User: An exposed tryptophan sits just before the two active-site cysteines of my target, chloroplastic thioredoxin M5 from rice (Oryza sativa subsp. japonica). How does this 69-residue minibinder meet it?

Target: CSNVVDEVVVADEKNWDSMVLGSEAPVLVEFWAPWCGPCRMIAPVIDELAKEYVGKIKCCKVNTDDSPNIATNYGIRSIPTVLMFKNGEKKESVIGAVPKTTLATIIDKYVSS

Starting binder: MSRKELLRLFLERFKEFEDFRDFLEYLEENYDKMSKKTLENSFEMFILLAKNREVKRAAKFLYKFFIYN

Co-folded model of the target and the binder:
């Protein structure tokens, strides 16, 4: 469950605690929905980051239509939103379809510790 | 009026609202393949996140139509 992979993994209400909160590696989590146009634009960026940071972070995505309780628990008011977790705690929140470099800068803050 | 006809009417009427247009296009392509639960969740989530009051109101009307027609 805690293995680091080079692909974006689906997090949902059944596996959130183990996948995200229990992760040994920092976790980048994208909140999205299939009807969200800008979410489709950021998806390949997250895919690239998962491959580039393999072994250093875990990348997850939450479909808010399938897991609305996770979205409401973390106060998601806009999608896409990307959250960074480390040691089971939310560390960063990034709202909107941002450039890859913005996300990489955030990731770099947590992989060096 | 059918679900498809209403979706097309709303697409024309609300086309300047990019978020709603995206949602309506998604529904038009997928509603007949979606379980009732998935459809309800999509409507509820879109309505929750919609920022424009007229879009929110229109989405609620459409939701009611889909559930009861």
């Amino acid at each position: 469950c805690s293995n680091v992979v080079d692909e974006v993994v689906v997090a949902d209400e059944k596996n959130w605690d183990s996948m995200v909160l229990g992760s040994e590696a920092p976790v980048l989590v994208e909140f999205w929905a299939p009807w969200c146009g800008p979410c489709r634009m950021i998806a390949p960026v997250i895919d690239e980051l998962a491959k580039e940071y393999v072994g250093k972070i875990k990348c997850c995505k939450v479909n808010t239509d399938d897991s609305p309780n996770i979205a409401t628990n973390y106060g998601i008011r806009s999608i896409p939103t990307v959250l960074m977790f480390k040691n089971g705690e939310k560390k960063e929140s990034v709202i909107g379809a941002v450039p890859k470099t913005t996300l990489a800068t955030i990731i770099d803050k947590y992989v060096s510790s | 009026m059918s679900r498809k006809e209403l979706l097309r009417l709303f697409l024309e009427r609300f086309k300047e609202f990019e978020d709603f247009r995206d949602f309506l296009e998604y529904l038009e392509e997928n509603y007949d393949k979606m379980s009732k639960k998935t459809l309800e969740n999509s409507f509820e989530m879109f309505i929750l996140l919609a920022k424009n009051r007229e879009v929110k109101r229109a989405a609620k009307f459409l939701y009611k139509f889909f559930i009861y027609n």

Advisor: All structures and effects on binding here are computed, not measured. That tryptophan, target Trp35, is surrounded by binder Phe23 and Tyr26 from helix 2, and Phe46 and Leu49 from helix 3. Binder Met45 rests against target Thr64 and Pro68, while binder Asn41 and Ser42 hydrogen-bond to target Asp65.

User: With the starting binder as the current lead, what does p.Ser42Ala do?

Advisor: The candidate ranks about the same, so the lead stays. Alanine loses the hydrogen bond and only grazes target Trp35 and Asp65, while binder Asn41 gains contact with target Pro68. The hydroxyl appears dispensable.

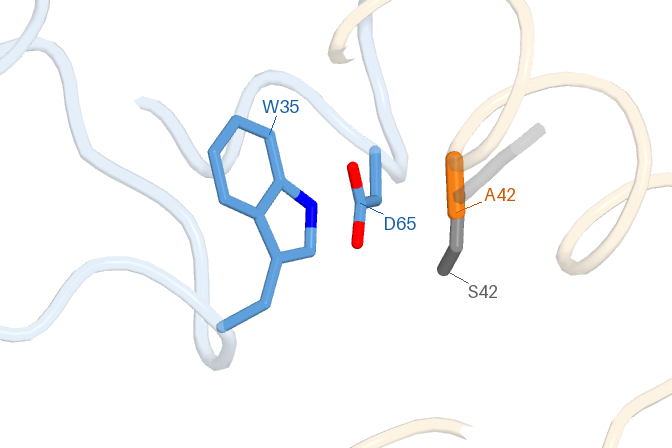
The p.Ser42Ala swap beside target Trp35 and Asp65, with the old side chain gray, the new one orange and target residues blue. These views use one predicted model apiece and draw its polar contacts as dashes; the description keeps to bonds found in a majority of the models.

User: And p.Ser42Ala together with p.Lys64Asp?

Advisor: That pair ranks worse and is dropped. Ala42 behaves as before, which points to the swap at binder position 64 in helix 4, although neither residue there steadily touches the target. Binder Lys51 now lies near target Arg77, so repulsion may contribute.

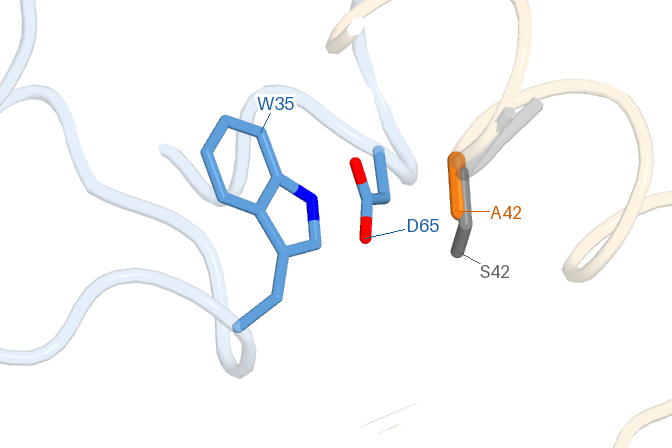
The p.Ser42Ala swap of this pair, with target Trp35 and Asp65.

User: What about p.Thr38Lys in helix 3?

Advisor: It comes out far behind in the prediction and is set aside. Thr38 has no stable target contact, and the lysine candidate cannot be placed reliably, so contacts do not explain the drop.

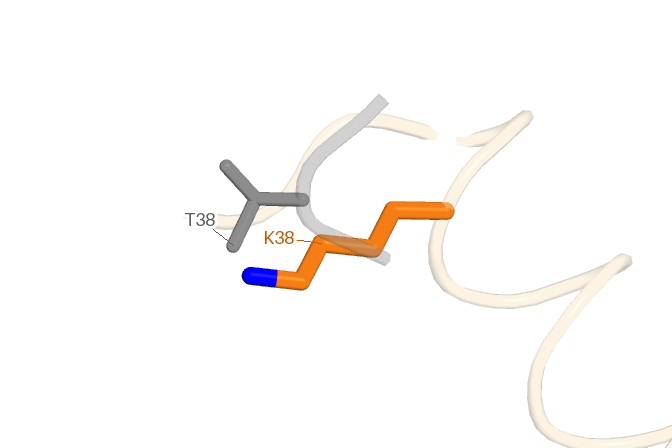
The p.Thr38Lys swap, with the old binder overlaid on the new pose and no target residue close enough to draw.

User: How does p.Phe46Ile fare?

Advisor: It ranks lower, leaving the lead unchanged. Phe46 lies against target Trp35, whereas with isoleucine the binding pose is uncertain. A branched side chain may be a poor substitute for a flat ring against tryptophan.

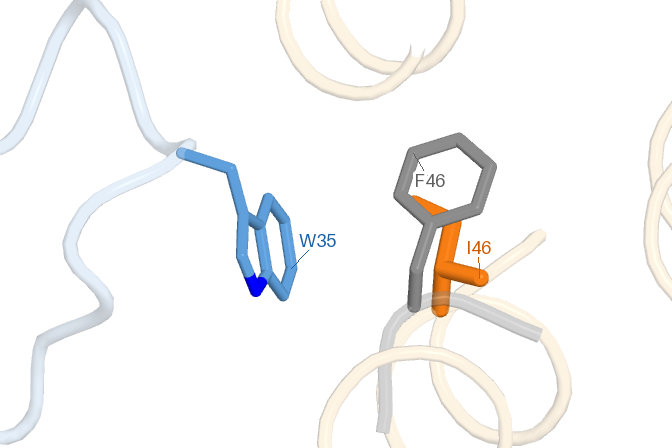
The p.Phe46Ile swap beside target Trp35.

User: What happens with p.Leu49Tyr?

Advisor: The swap is predicted to be tolerated, with no clear gain, and is not kept. Leucine touches target Trp35, Arg77 and Ile79, and tyrosine adds Ile76 and Ser78. Binder Asp22 gains a salt bridge to target Arg40, and target Pro68 trades binder Met45 for Asn41. A wider footprint alone does not ensure a better rank.

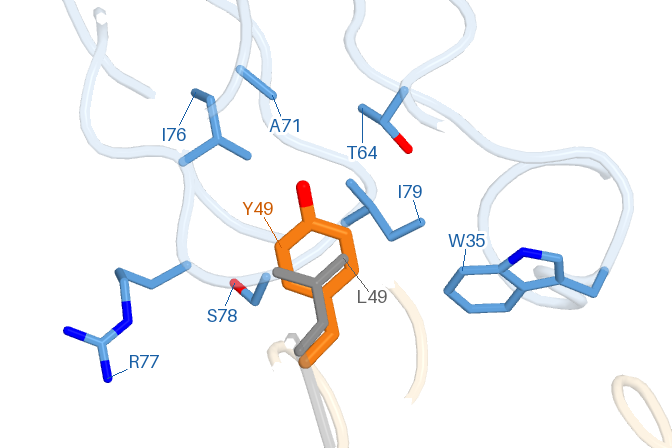
The p.Leu49Tyr swap among target Trp35, Thr64, Ala71 and Ile76 to Ile79.

User: And p.Tyr26Met?

Advisor: Predicted affinity is far lower, so Tyr26 stays. Its ring covers target Pro34 and Trp35, while the methionine candidate finds no dependable pose. A flexible hydrophobic chain apparently cannot replace it.

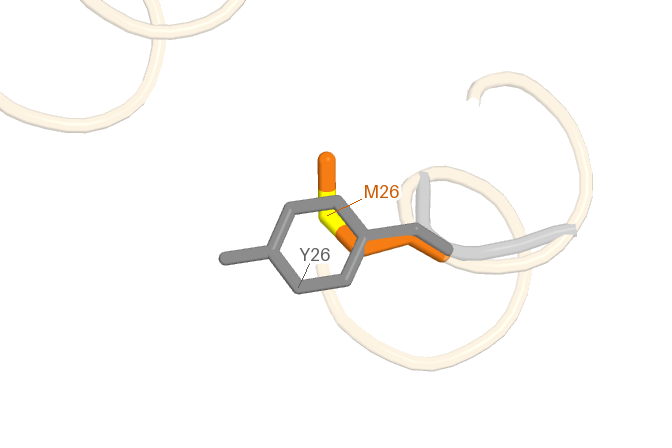
The p.Tyr26Met swap, with the old binder overlaid on the new pose and no target residue within drawing range.

User: What about p.Tyr26Ser?

Advisor: This also ranks far worse and is discarded. Serine keeps a hydroxyl but lacks the ring that meets target Pro34 and Trp35, and the placement is again uncertain. Both swaps suggest that the aromatic surface matters.

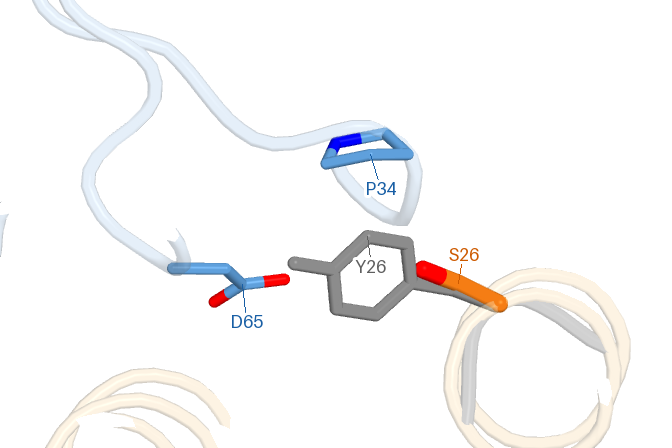
The p.Tyr26Ser swap with target Pro34 and Asp65, the old binder overlaid on the new pose.

User: Suppose p.Asp22Trp and p.Glu44Arg come together?

Advisor: The candidate comes out ahead in the prediction and becomes the current lead. In helix 2, Asp22's hydrogen bond to the backbone of target Gly37 gives way to a tryptophan lying over Gly37 and Pro38, a plausible seat for a broad ring. Position 44 in helix 3 reverses charge, with no steady target contact before or after. Neither swap can take the credit alone.

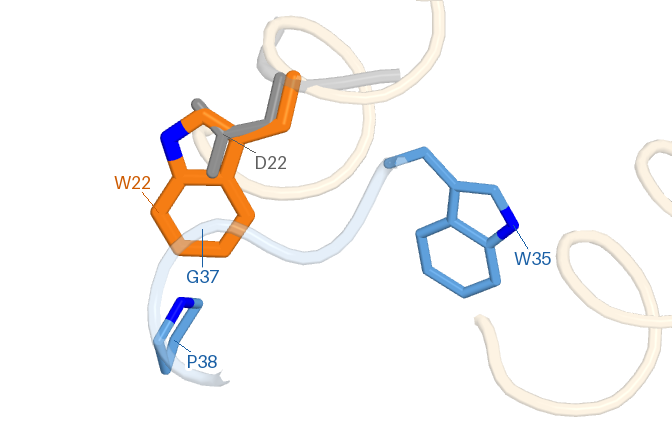
The p.Asp22Trp swap beside target Trp35, Gly37 and Pro38.

User: On that lead, what does p.Met45Tyr do?

Advisor: It is predicted to be severely damaging and is rejected. Methionine fits against target Thr64 and Pro68, but tyrosine leaves the complex without a trustworthy arrangement. The space may be too tight for a rigid ring.

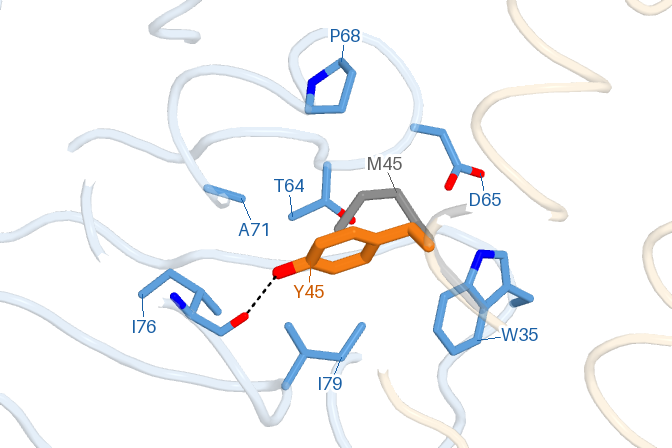
The p.Met45Tyr swap amid target residues including Trp35, Thr64, Asp65 and Pro68.

User: And p.Thr38Lys in this background?

Advisor: Here it ranks higher and joins the current lead. Where threonine has no steady partner, lysine forms a salt bridge with target Asp66. Binder Met45 also reaches target Trp35, while binder Asn41 stops leaning on target Asp65. Charge pairing plausibly helps, but the same swap ranks far worse without Trp22 and Arg44, so its value depends on the background.

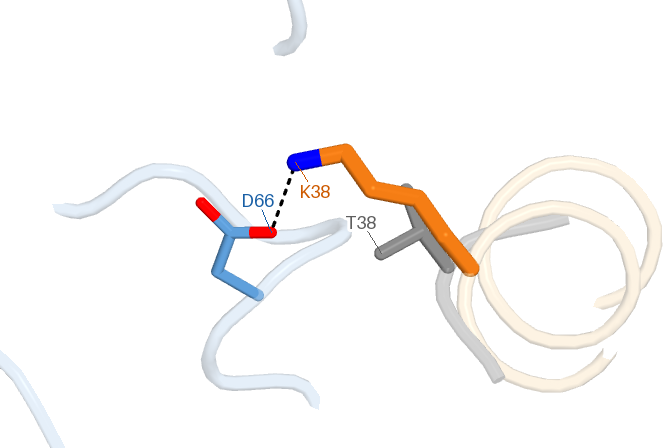
The p.Thr38Lys swap beside target Asp66.

User: What about p.Glu16Asp with p.Trp22Asp?

Advisor: The ranking hardly moves, and the lead stands. Binder position 16, in a loop, has no steady target contact either way. Asp22 gives up tryptophan's cover of target Gly37 and Pro38 and merely brushes Trp35 and Gly37. Binder Asn41 settles back against target Asp65, and binder Lys51 hydrogen-bonds to the backbone of target Arg77. Trp22 thus seems inessential in this setting.

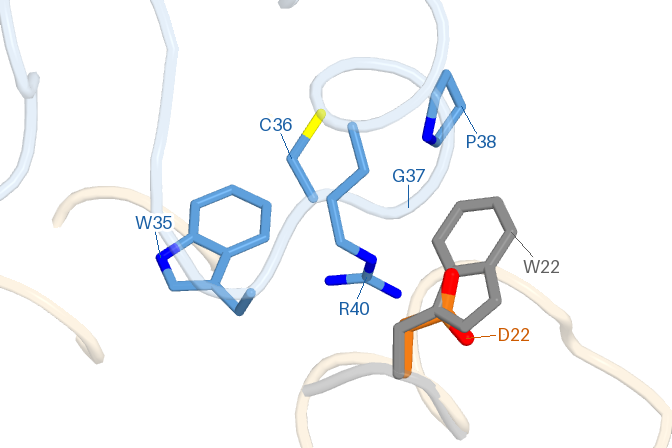
The p.Trp22Asp swap with target Trp35, Cys36, Gly37, Pro38 and Arg40.

User: How does p.Leu49Phe compare?

Advisor: Predicted affinity is higher, making this the current lead. Phenylalanine keeps leucine's contacts with target Trp35, Arg77 and Ile79 and adds Thr64, Ile76 and Ser78. Binder Lys38 and Asn41 now rest against target Asp65, while binder Met45 leaves target Trp35. The ring probably fills this largely nonpolar patch better. Tyrosine's lack of gain may reflect its hydroxyl, though its background also differs.

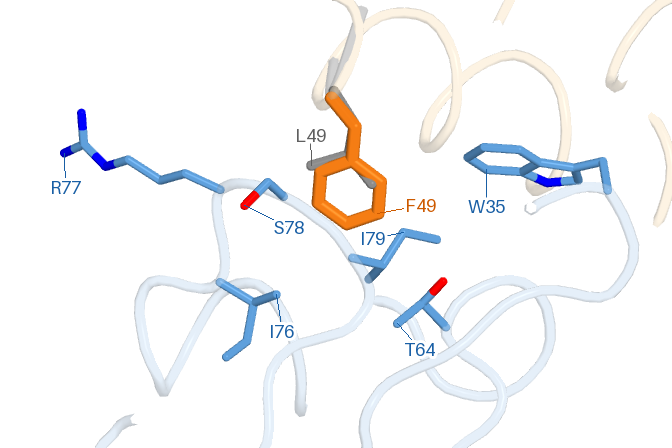
The p.Leu49Phe swap among target Trp35, Thr64 and Ile76 to Ile79.

User: What do p.Ser42Ala and p.Tyr68Asn do together?

Advisor: They rank level with the lead and are not carried forward. Ala42 again trades the hydrogen bond for faint contact with target Trp35 and Asp65. Binder position 68 in helix 4 has no stable target partner in either form. Binder Lys38 nestles against target Asp66, and binder Phe49 loses target Thr64.

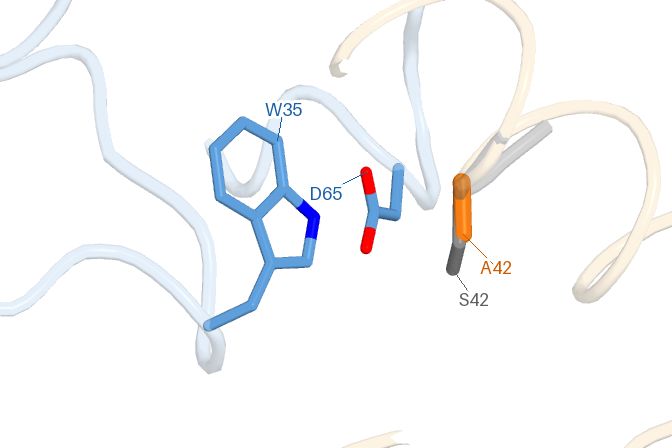
The p.Ser42Ala swap of this pair, near target Trp35 and Asp65.

User: And p.Ser42Ala alone on this lead?

Advisor: Predicted affinity is essentially unchanged, so serine stays. Its hydrogen bond to target Asp65 disappears, while binder Arg44 gains one to target Asn69. Serine's bond seems either to add little or to be easily offset.

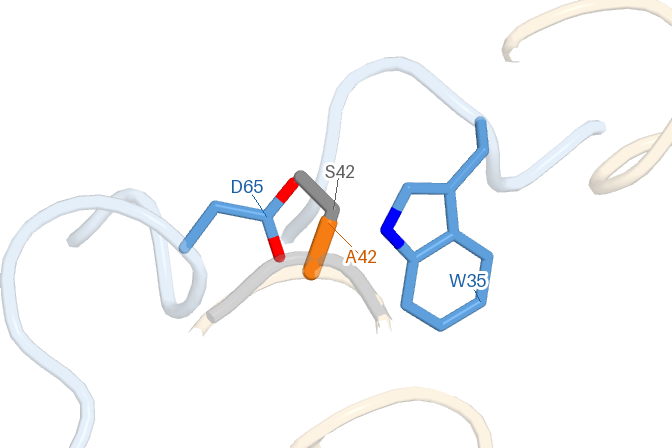
The lone p.Ser42Ala swap with target Trp35 and Asp65.

User: What about p.Asn41Tyr?

Advisor: It is predicted to be tolerated, without displacing the lead. Tyrosine still lies against target Asp65 and Pro68 but lacks asparagine's hydrogen bond to the Asp65 backbone. Binder Trp22 reaches target Cys36, and binder Ser42 takes over from Lys38 in pressing against Asp65. These shifts may cancel out.

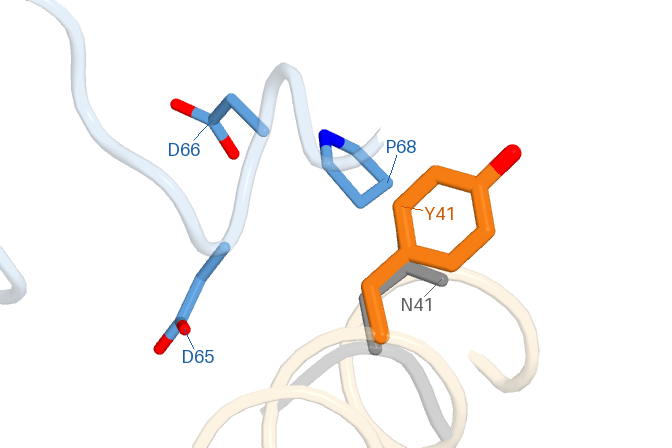
The p.Asn41Tyr swap beside target Asp65, Asp66 and Pro68.

User: And p.Phe61Tyr?

Advisor: The candidate comes out about even and is not adopted. Neither ring at this helix 4 position steadily touches the target, which probably explains why the added hydroxyl matters little.

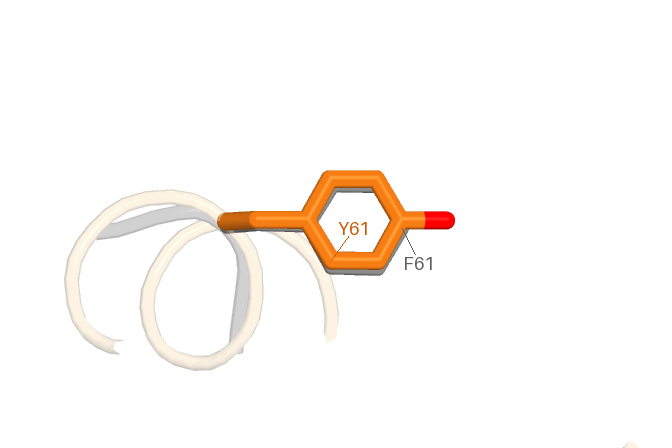
The p.Phe61Tyr swap, with no target residue near enough to draw.

User: Which design ranks best overall?

Advisor: The one carrying p.Asp22Trp, p.Thr38Lys, p.Glu44Arg and p.Leu49Phe. It ranks far better than the start, and its interface is predicted with confidence.

Final binder: MSRKELLRLFLERFKEFEDFRWFLEYLEENYDKMSKKKLENSFRMFILFAKNREVKRAAKFLYKFFIYN

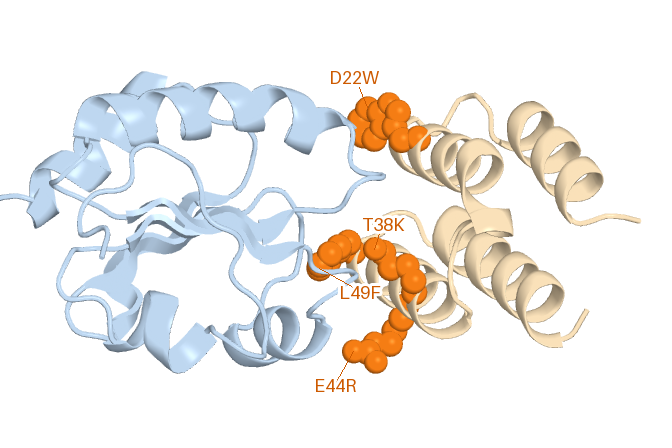
The final complex, with the target pale blue, the binder pale orange and side chains that differ from the start as orange spheres.

User: What does this target want from a binder?

Advisor: The predictions favor an aromatic cradle around target Trp35, formed by binder Phe23, Tyr26, Phe46 and Phe49, with Phe49 also reaching the target loop from Ile76 to Ile79. Phe23's role rests on contacts alone. They also favor a flexible Met45 against target Thr64 and Pro68, and Lys38 opposite target Asp66, though that gain appears only after the paired swaps at binder positions 22 and 44.

Binder positions 22, 41 and 42 look more forgiving, and the hydrogen bonds at 41 and 42 seem optional. The predictions argue against removing the rings at binder positions 26 and 46, putting tyrosine at 45 and, less directly, putting aspartate at 64.